User: Which surface of the target does the binder cover?

Reply: The target is an anti-anti-sigma factor from the Bacteroidota/Chlorobiota group. The binder, a nanobody, covers a mostly helical face where lysines and glutamates lie among hydrophobic side chains. Structures and outcomes here are computed, not measured, so every statement about binding is a prediction.

User: These are the starting sequences, numbered sequentially rather than by an antibody scheme.

Target: MEFKTENIELNGQTFTSVILDDESPGLSKLSELKQIILEKLETGQKFIAIDLGSVSNMNSSGLGILISCLKSVKEFQGEFVLLNPCDKLRHIFQITKLDSVFNII

Nanobody: QVQLQESGGGLVQPGGSLRLSCAASGSTISLYELGWYRQPPGKQREWVATIFPRGTIVYADSVKGRFAISRDNAKNTVYLQMNDLKPEDTAVYYCNADRLFLESWGQGTQVTVSS

Predicted complex (target, then binder):
């Protein structure tokens, strides 16, 4: 379970950024990502970002796991942000209408 | 995929209590995020409570202090204890199980709180 994390400032609020360092993350990697996000929420870190800067592709299972992350963060009354998607991934969010669901920067 | 069946709904006076049960089959619930949702008459389904695999529990503000979610992994069942019920708690209550992107819903049980 090897995710780099950093604190970043977004609109005056400190977010914990989890860096998804995988061009085409599989189910196992994304399940670990979800587990790490839950651990952070349970320890009180409610302002969560996922850095997608290294991701070039994501299938429907991956999108589903991102939706599951958002659901959990909202239940903890937090905020969830996706960072740095490439143009291809941004297009995938648009055609699935997830660009209206996620806060994407 | 897990299959869910709710029970325990009914008619109750304001201030009363009900306990809802959700029996799961087809898969064990120990790794699932387990939740209760409700759909009031003429409104959209709204979240009520979730118990996470490690036992952390979160509630919607409207039910905090009155409702308690719990689970019994050995019986493959999740519960919602509802106390101090109010007319605005009237809704169809749904059990939900979510593991990553695998989500299942029960068929719902009616709770009516009427003076």
């Amino acid at each position: 379970m090897e995710f780099k994390t950093e604190n970043i400032e977004l609109n005056g609020q400190t977010f914990t950024s989890v860096i998804l360092d995988d061009e085409s993350p599989g189910l196992s990697k994304l399940s670990e990502l979800k587990q790490i996000i839950l651990e952070k929420l349970e320890t009180g870190q409610k302002f969560i970002a996922i850095d997608l800067g290294s991701v070039s592709n994501m299938n429907s299972s991956g999108l589903g796991i991102l939706i599951s992350c958002l659901k959990s963060v909202k239940e903890f009354q937090g905020e969830f942000v996706l960072l740095n998607p490439c143009d291809k991934l941004r297009h995938i969010f648009q055609i699935t209408k997830l660009d209206s669901v996620f806060n994407i920067i | 995929q897990v299959q869910l069946q709710e029970s325990g709904g009914g008619l109750v006076q304001p201030g009363g209590s009900l306990r809802l049960s959700c029996a799961a089959s087809g898969s064990t619930i120990s790794l699932y995020e387990l939740g209760w949702y409700r759909q009031p008459p003429g409104k959209q389904r709204e979240w009520v409570a979730t118990i996470f695999p490690r036992g952390t529990i979160v509630y919607a503000d409207s039910v905090k202090g009155r409702f308690a979610i719990s689970r019994d992994n050995a019986k493959n069942t999740v519960y919602l204890q509802m106390n101090d019920l109010k007319p605005e708690d009237t809704a169809v209550y749904y059990c939900n199980a979510d593991r990553l992107f695998l989500e299942s819903w029960g068929q719902g049980t009616q709770v009516t709180v009427s003076s």

Each variant is compared with the baseline, the best design so far. What do the nanobody replacements Asn96Pro and Leu100Phe in CDR3 do?

Reply: Predicted binding is weaker. In the baseline, Asn96 hydrogen-bonds to the target's Lys71, and Leu100 rests against its Ser31 and Lys34. Proline cannot supply that side-chain bond and phenylalanine is bulkier, but the variant has no reliable placement to show which matters.

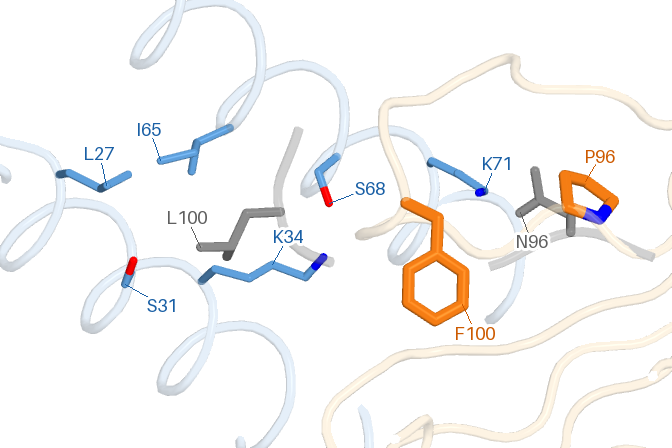
Leu100Phe and Asn96Pro overlaid on the baseline pose near Ser31, Lys34 and Lys71, with old side chains gray, new ones orange and target residues blue. These views use one predicted model apiece and draw its polar contacts as dashes; the text follows the consensus of the predictions, so the two can differ.

User: What about Ser30Glu in CDR1 with Thr56Ser in CDR2?

Reply: The pair is predicted to be harmless, and the baseline stays. Position 30 makes no steady contact either way. Thr56 hydrogen-bonds to the target's Glu42 and touches both it and Phe76, while serine keeps only the packing against Glu42. Threonine's extra contacts therefore seem dispensable here.

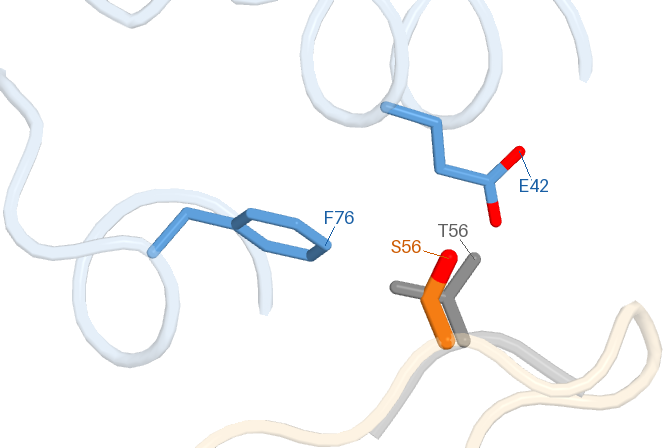
Thr56Ser beside the target's Glu42 and Phe76.

User: And Thr56Lys with Asn96Trp?

Reply: Predicted affinity is much lower, and the pose is uncertain. Lysine could in principle pair with the target's Glu42, but it is far longer than threonine. Tryptophan puts a large ring where asparagine bonded to the target's Lys71. Either might crowd the interface.

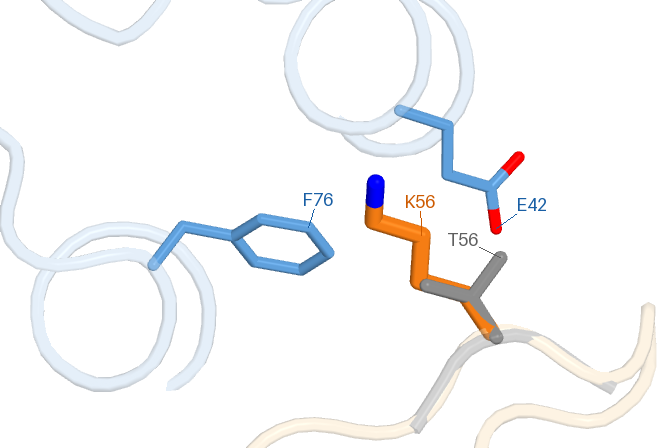
Thr56Lys overlaid on the baseline pose near the target's Glu42 and Phe76.

User: How do Glu33Asp in CDR1 and Arg54His in CDR2 fare?

Reply: They are predicted to be very harmful together, leaving no dependable model of the complex. Baseline Glu33 forms a salt bridge with the target's Lys34, as Arg54 does with its Glu39 and Glu42. Aspartate has less reach, and histidine is shorter and mostly neutral, so both pairings may suffer.

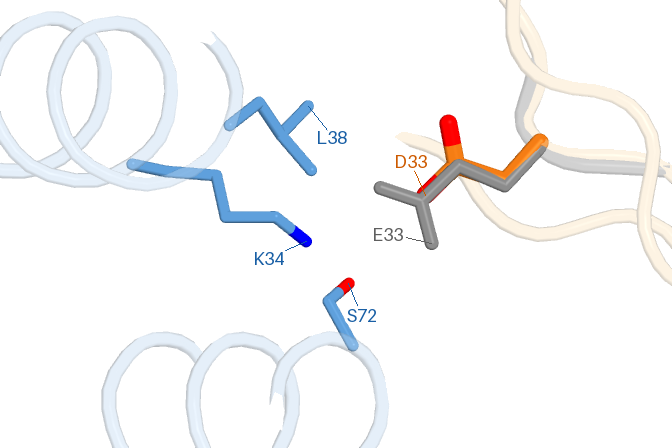
Glu33Asp overlaid on the baseline pose near the target's Lys34, Leu38 and Ser72.

User: What happens with Phe52Trp in CDR2 and Phe101Gln in CDR3?

Reply: Predicted binding is much weaker. Phe52 sits against the target's Leu38, Ser72 and Phe76, and Phe101 against its Gly64. Tryptophan may be too wide, or glutamine too polar; with the variant's position unresolved, these remain guesses.

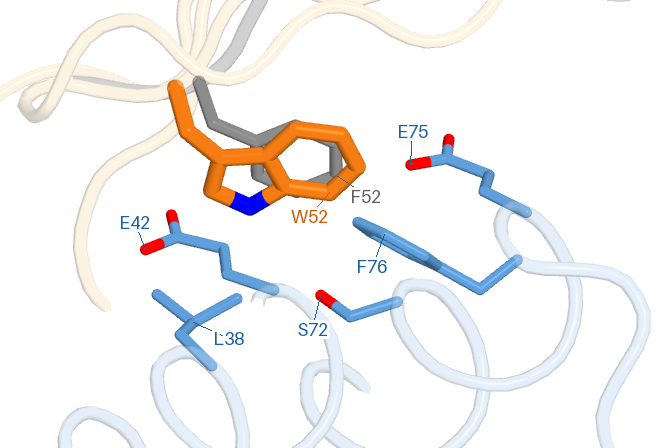
Phe52Trp among the target's Leu38, Ser72, Glu75 and Phe76.

User: And Asp98Ser alone, in CDR3?

Reply: Predicted affinity is lower. Asp98 forms a salt bridge with the target's Lys71, which neutral serine cannot do. No trustworthy pose emerges, but this lone replacement suggests that an acid is useful here.

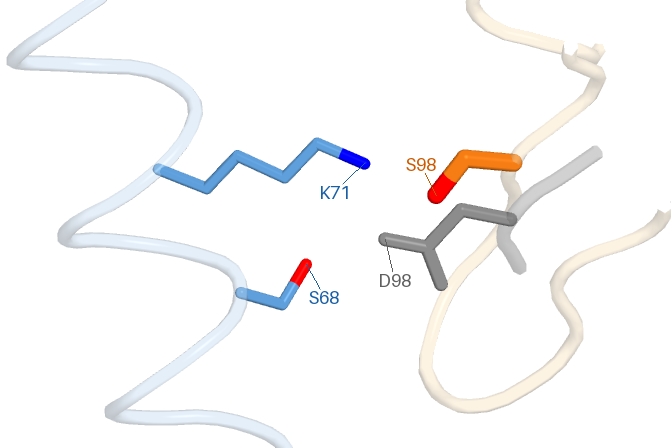
Asp98Ser beside the target's Ser68 and Lys71.

User: What about Thr50Asp in CDR2 with Asp98Arg?

Reply: This combination is predicted to be harmful, and its placement is unclear. Thr50 hydrogen-bonds to the target's Glu75, so aspartate would set acid against acid. Arginine at 98 would likewise face the target's positive Lys71. Repulsion is plausible at either site.

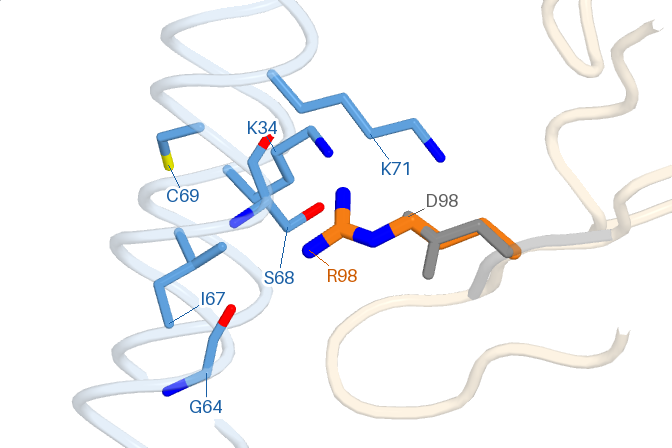
Asp98Arg overlaid on the baseline pose near the target's Lys34, Ser68 and Lys71.

User: How about Arg54Leu with Phe101Pro?

Reply: Predicted affinity is far lower, with no settled pose. Leucine cannot reproduce arginine's salt bridges to the target's Glu39 and Glu42. Proline removes the aromatic ring lying on the target's Gly64 and restricts the CDR3 backbone. This variant cannot separate those effects.

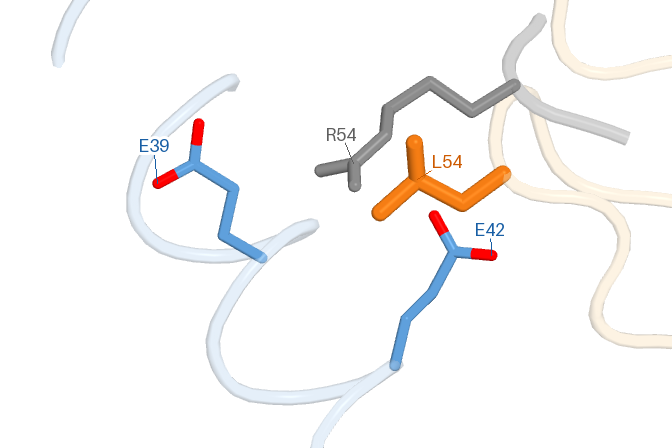
Arg54Leu beside the target's Glu39 and Glu42.

User: What do Leu31Gly in CDR1 and Phe52Tyr do?

Reply: Predicted binding is much stronger, and this variant becomes the baseline. Tyrosine preserves the ring's contacts with the target's Leu38, Ser72 and Phe76, and adds hydrogen bonds to Ser72 and Glu75. A hydroxyl plausibly suits this hydrophobic patch with a polar edge. Position 31 has no steady contact before or after, though glycine could contribute by changing the loop's shape.

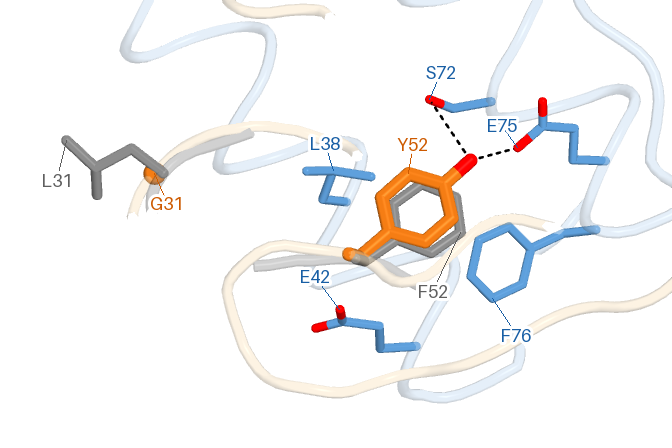
Phe52Tyr and Leu31Gly, with the target's Leu38, Ser72, Glu75 and Phe76.

User: From there, what about Tyr52His with Asp98Tyr?

Reply: These replacements are predicted to be very harmful, and the complex cannot be modelled with confidence. Histidine's smaller ring probably cannot span tyrosine's packing and hydrogen-bonding partners. Tyrosine at 98 also removes the charge that paired with the target's Lys71.

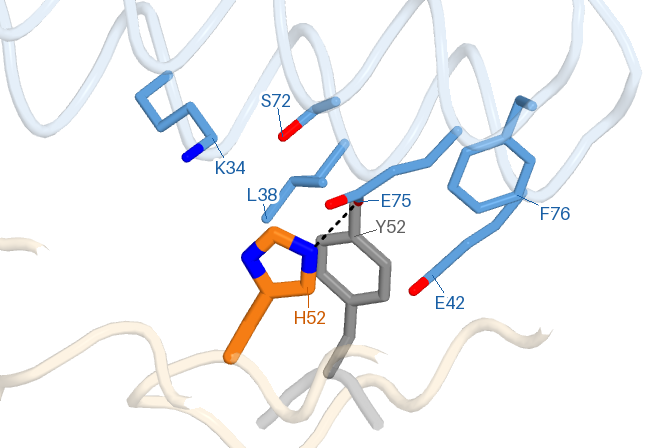
Tyr52His among the target's Leu38, Ser72, Glu75 and Phe76.

User: And Phe101Pro by itself?

Reply: Predicted affinity is higher, so Pro101 joins the baseline. Where phenylalanine touched the target's Gly64, proline meets its Leu27. The neighboring Leu100 leaves the target's Ser31 and gains Ile65 and Ser68, suggesting that proline reshapes the loop for better hydrophobic packing. The earlier loss with Arg54Leu may thus reflect the leucine, although that baseline was different.

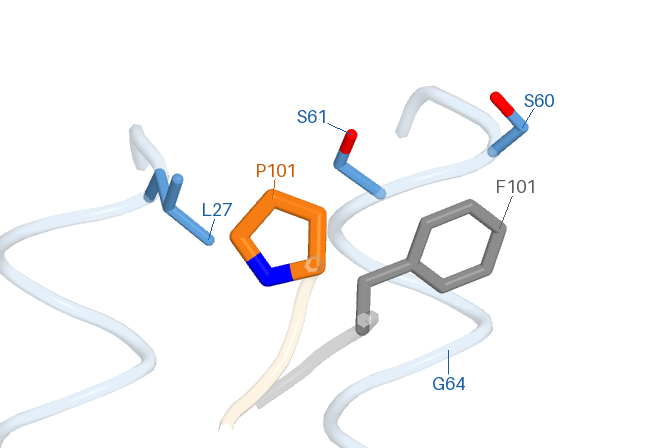
Phe101Pro near the target's Leu27, Ser60, Ser61 and Gly64.

User: What happens when Tyr52His comes with Val58Ile in CDR2?

Reply: Predicted binding is far weaker, and the pose is doubtful. Val58, which lay against the target's Glu75 and Phe76 in the starting design, grows only slightly. Histidine again takes away tyrosine's ring and hydroxyl, making it the likelier cause, though it is not isolated.

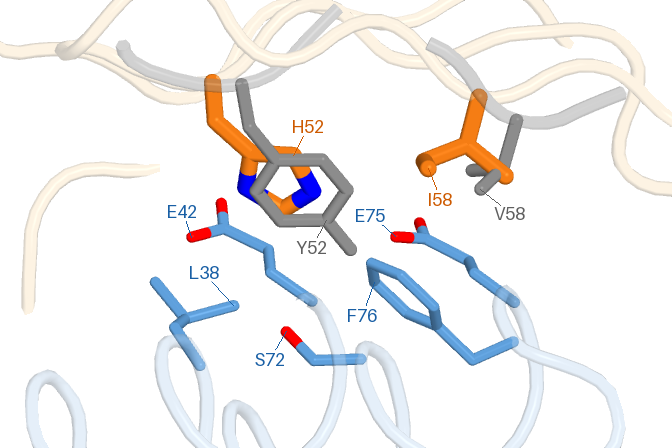
Tyr52His and Val58Ile near the target's Leu38, Glu75 and Phe76.

User: What about Glu33Gln with Asp98Glu?

Reply: Together they are predicted to be helpful, and both enter the baseline. Beforehand, Glu33 forms salt bridges with the target's Lys34 and Lys71, and Asp98 with Lys71. Now Gln33 hydrogen-bonds to Lys34, while the longer Glu98 takes over the salt bridge to Lys34 and bonds to Ser68.

Elsewhere, the nanobody's framework Tyr37 bonds to Lys71, Tyr52 reaches Glu42, and Pro53 meets Leu38. Its Asp61 loses the target's Gln77, and Leu100 loses Ser68. The gain may come from this rearrangement as a whole.

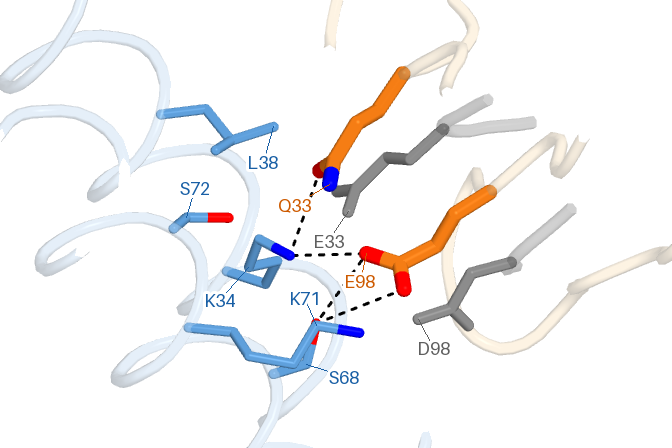
Glu33Gln and Asp98Glu near the target's Lys34, Ser68 and Lys71.

User: How do Tyr52Leu and Glu98Ser fare?

Reply: Predicted affinity is much lower. Leucine still touches the target's Glu42 and Phe76, but loses Leu38 and the hydrogen bonds to Ser72 and Glu75. Serine makes no steady contact, giving up the target's Lys34 and Ser68. The nanobody's Gly55 also loses its backbone bond to Glu42. Gln33 picks up Leu38 and Ser72, apparently without compensating.

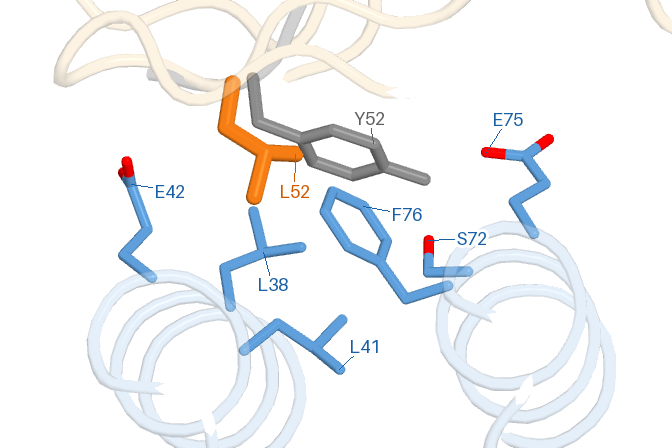
Tyr52Leu among the target's Leu38, Glu42, Ser72, Glu75 and Phe76.

User: And Gln33Tyr alone?

Reply: Predicted binding is weaker. Tyrosine trades the hydrogen bond to the target's Lys34 for packing against Lys34 and Leu38. The nanobody's Pro53 loses Leu38, Tyr52 loses Glu42, and the Arg54 backbone no longer bonds to Glu42, so the ring may nudge CDR2 aside. The design fares worse even though its Glu98 and Glu103 gain salt bridges to Lys71 and Asp61 regains Gln77.

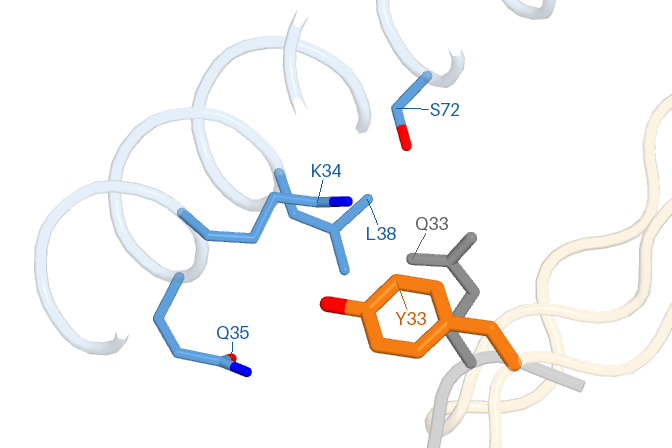
Gln33Tyr near the target's Lys34, Gln35, Leu38 and Ser72.

User: What do Pro53Asn and Val58Arg, both in CDR2, do?

Reply: They are predicted to be strongly harmful. Asparagine exchanges proline's contact with the target's Leu38 for a hydrogen bond to Gln35. Where valine only grazed the target's Glu75, arginine bonds to its backbone and leans on Phe76. The nanobody's Arg54 swaps its backbone bond to Glu42 for a salt bridge, while Tyr52 loses its Glu42 contact and its bond to Ser72. The seating of CDR2 seems to matter more than added polar contacts.

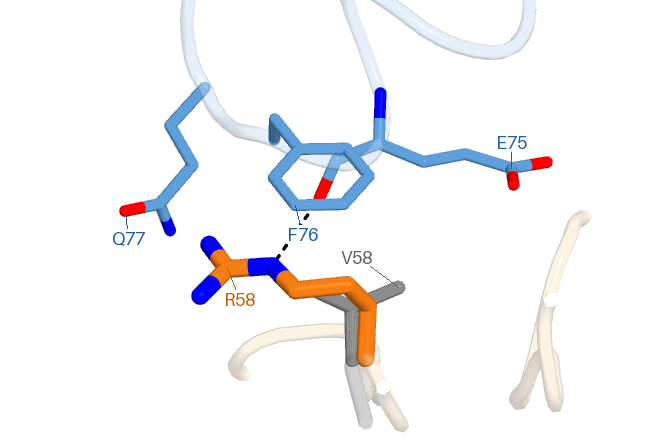
Val58Arg beside the target's Glu75, Phe76 and Gln77.

User: What about Tyr52Leu with Glu98Leu?

Reply: Predicted affinity is far lower, and no convincing arrangement emerges. Leucine's side chain can replace neither tyrosine's hydrogen bonds to the target's Ser72 and Glu75 nor glutamate's links to Lys34 and Ser68. Both losses may contribute.

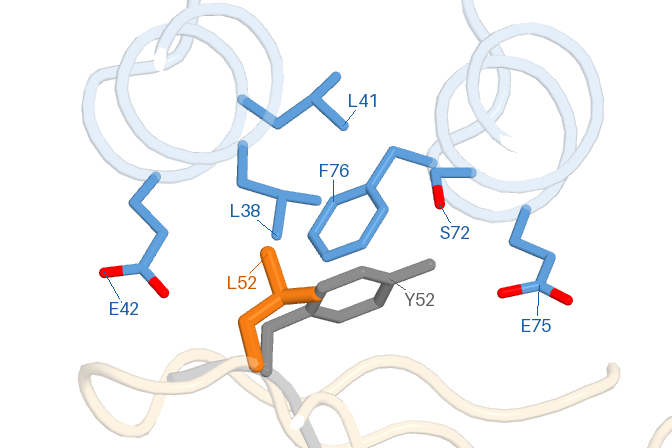
Tyr52Leu near the target's Leu38, Leu41, Ser72 and Phe76.

User: And Tyr52Ser alone?

Reply: Predicted binding is much weaker, with an unreliable pose. Serine retains a hydroxyl, but lacks the ring that covers the target's Leu38 and Phe76 and carries that hydroxyl out to Ser72 and Glu75. This isolates position 52 as important, probably for both packing and reach.

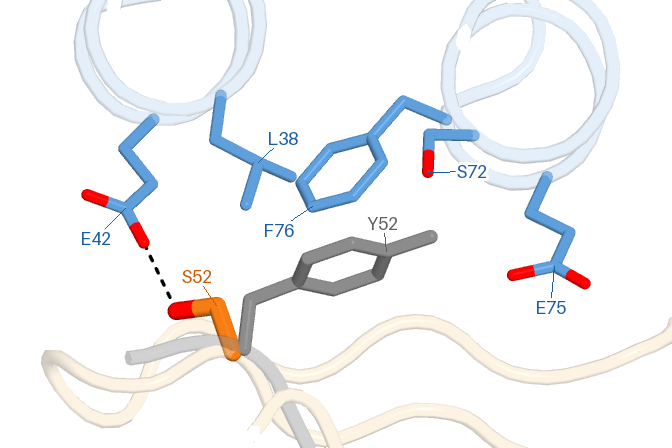
Tyr52Ser among the target's Leu38, Ser72, Glu75 and Phe76.

User: How about Tyr52Leu with Pro53Leu?

Reply: The pair is predicted to be very harmful. Both original residues touch the target's Leu38, and the leucines remove tyrosine's hydroxyl and proline's backbone restraint. The variant's placement is too uncertain to explain further, but hydrophobic character alone seems insufficient.

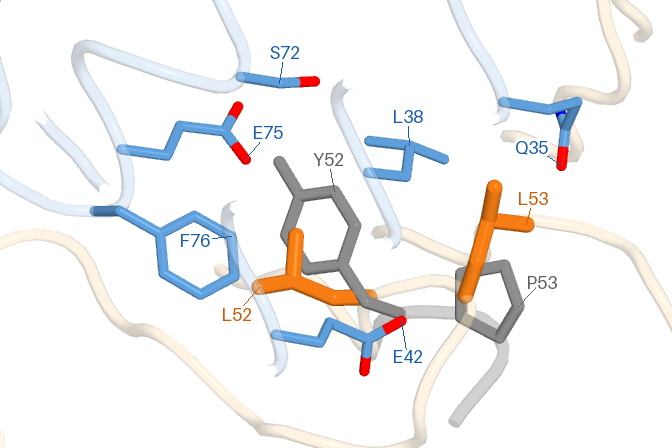
Tyr52Leu and Pro53Leu overlaid on the baseline pose near the target's Gln35, Leu38 and Phe76.

User: Which design is best overall?

Reply: The one carrying Leu31Gly, Glu33Gln, Phe52Tyr, Asp98Glu and Phe101Pro. Its predicted affinity is far higher than the starting design's, and its interface is modelled with confidence.

Its sequence is: QVQLQESGGGLVQPGGSLRLSCAASGSTISGYQLGWYRQPPGKQREWVATIYPRGTIVYADSVKGRFAISRDNAKNTVYLQMNDLKPEDTAVYYCNAERLPLESWGQGTQVTVSS

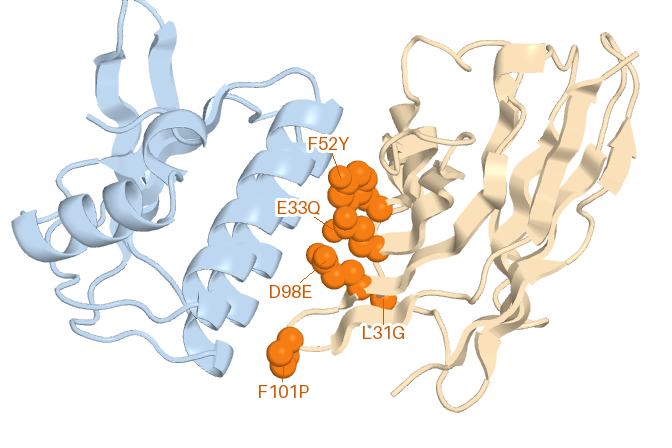
The final complex, with the target pale blue, the nanobody pale orange and side chains that differ from the start as orange spheres.

User: So what does this target want from a binder?

Reply: The predictions favor a well-seated CDR2 built around tyrosine at 52, with its ring against the target's Leu38 and Phe76 and its hydroxyl reaching Ser72 and Glu75. Beside it, Pro53 covers Leu38, and the backbone of nanobody residues 54 to 56 bonds to Glu42. A small polar residue suits 56, while the nanobody's Trp47 and Thr50 bond to Glu75.

For the target's lysines, the predictions favor glutamine at 33 with glutamate at 98 facing Lys34, and Tyr37 meeting Lys71. In CDR3, Leu100 and a compact proline at 101 suit the target's Ile65 and Leu27.

They disfavor shrinking position 52, removing the acid at 98 and putting tyrosine at 33. Tryptophan at 52 and replacements of Pro53, Arg54 or Asn96 also fare poorly, though only in combinations. Extra salt bridges are not predicted to pay off when CDR2 loses its close fit.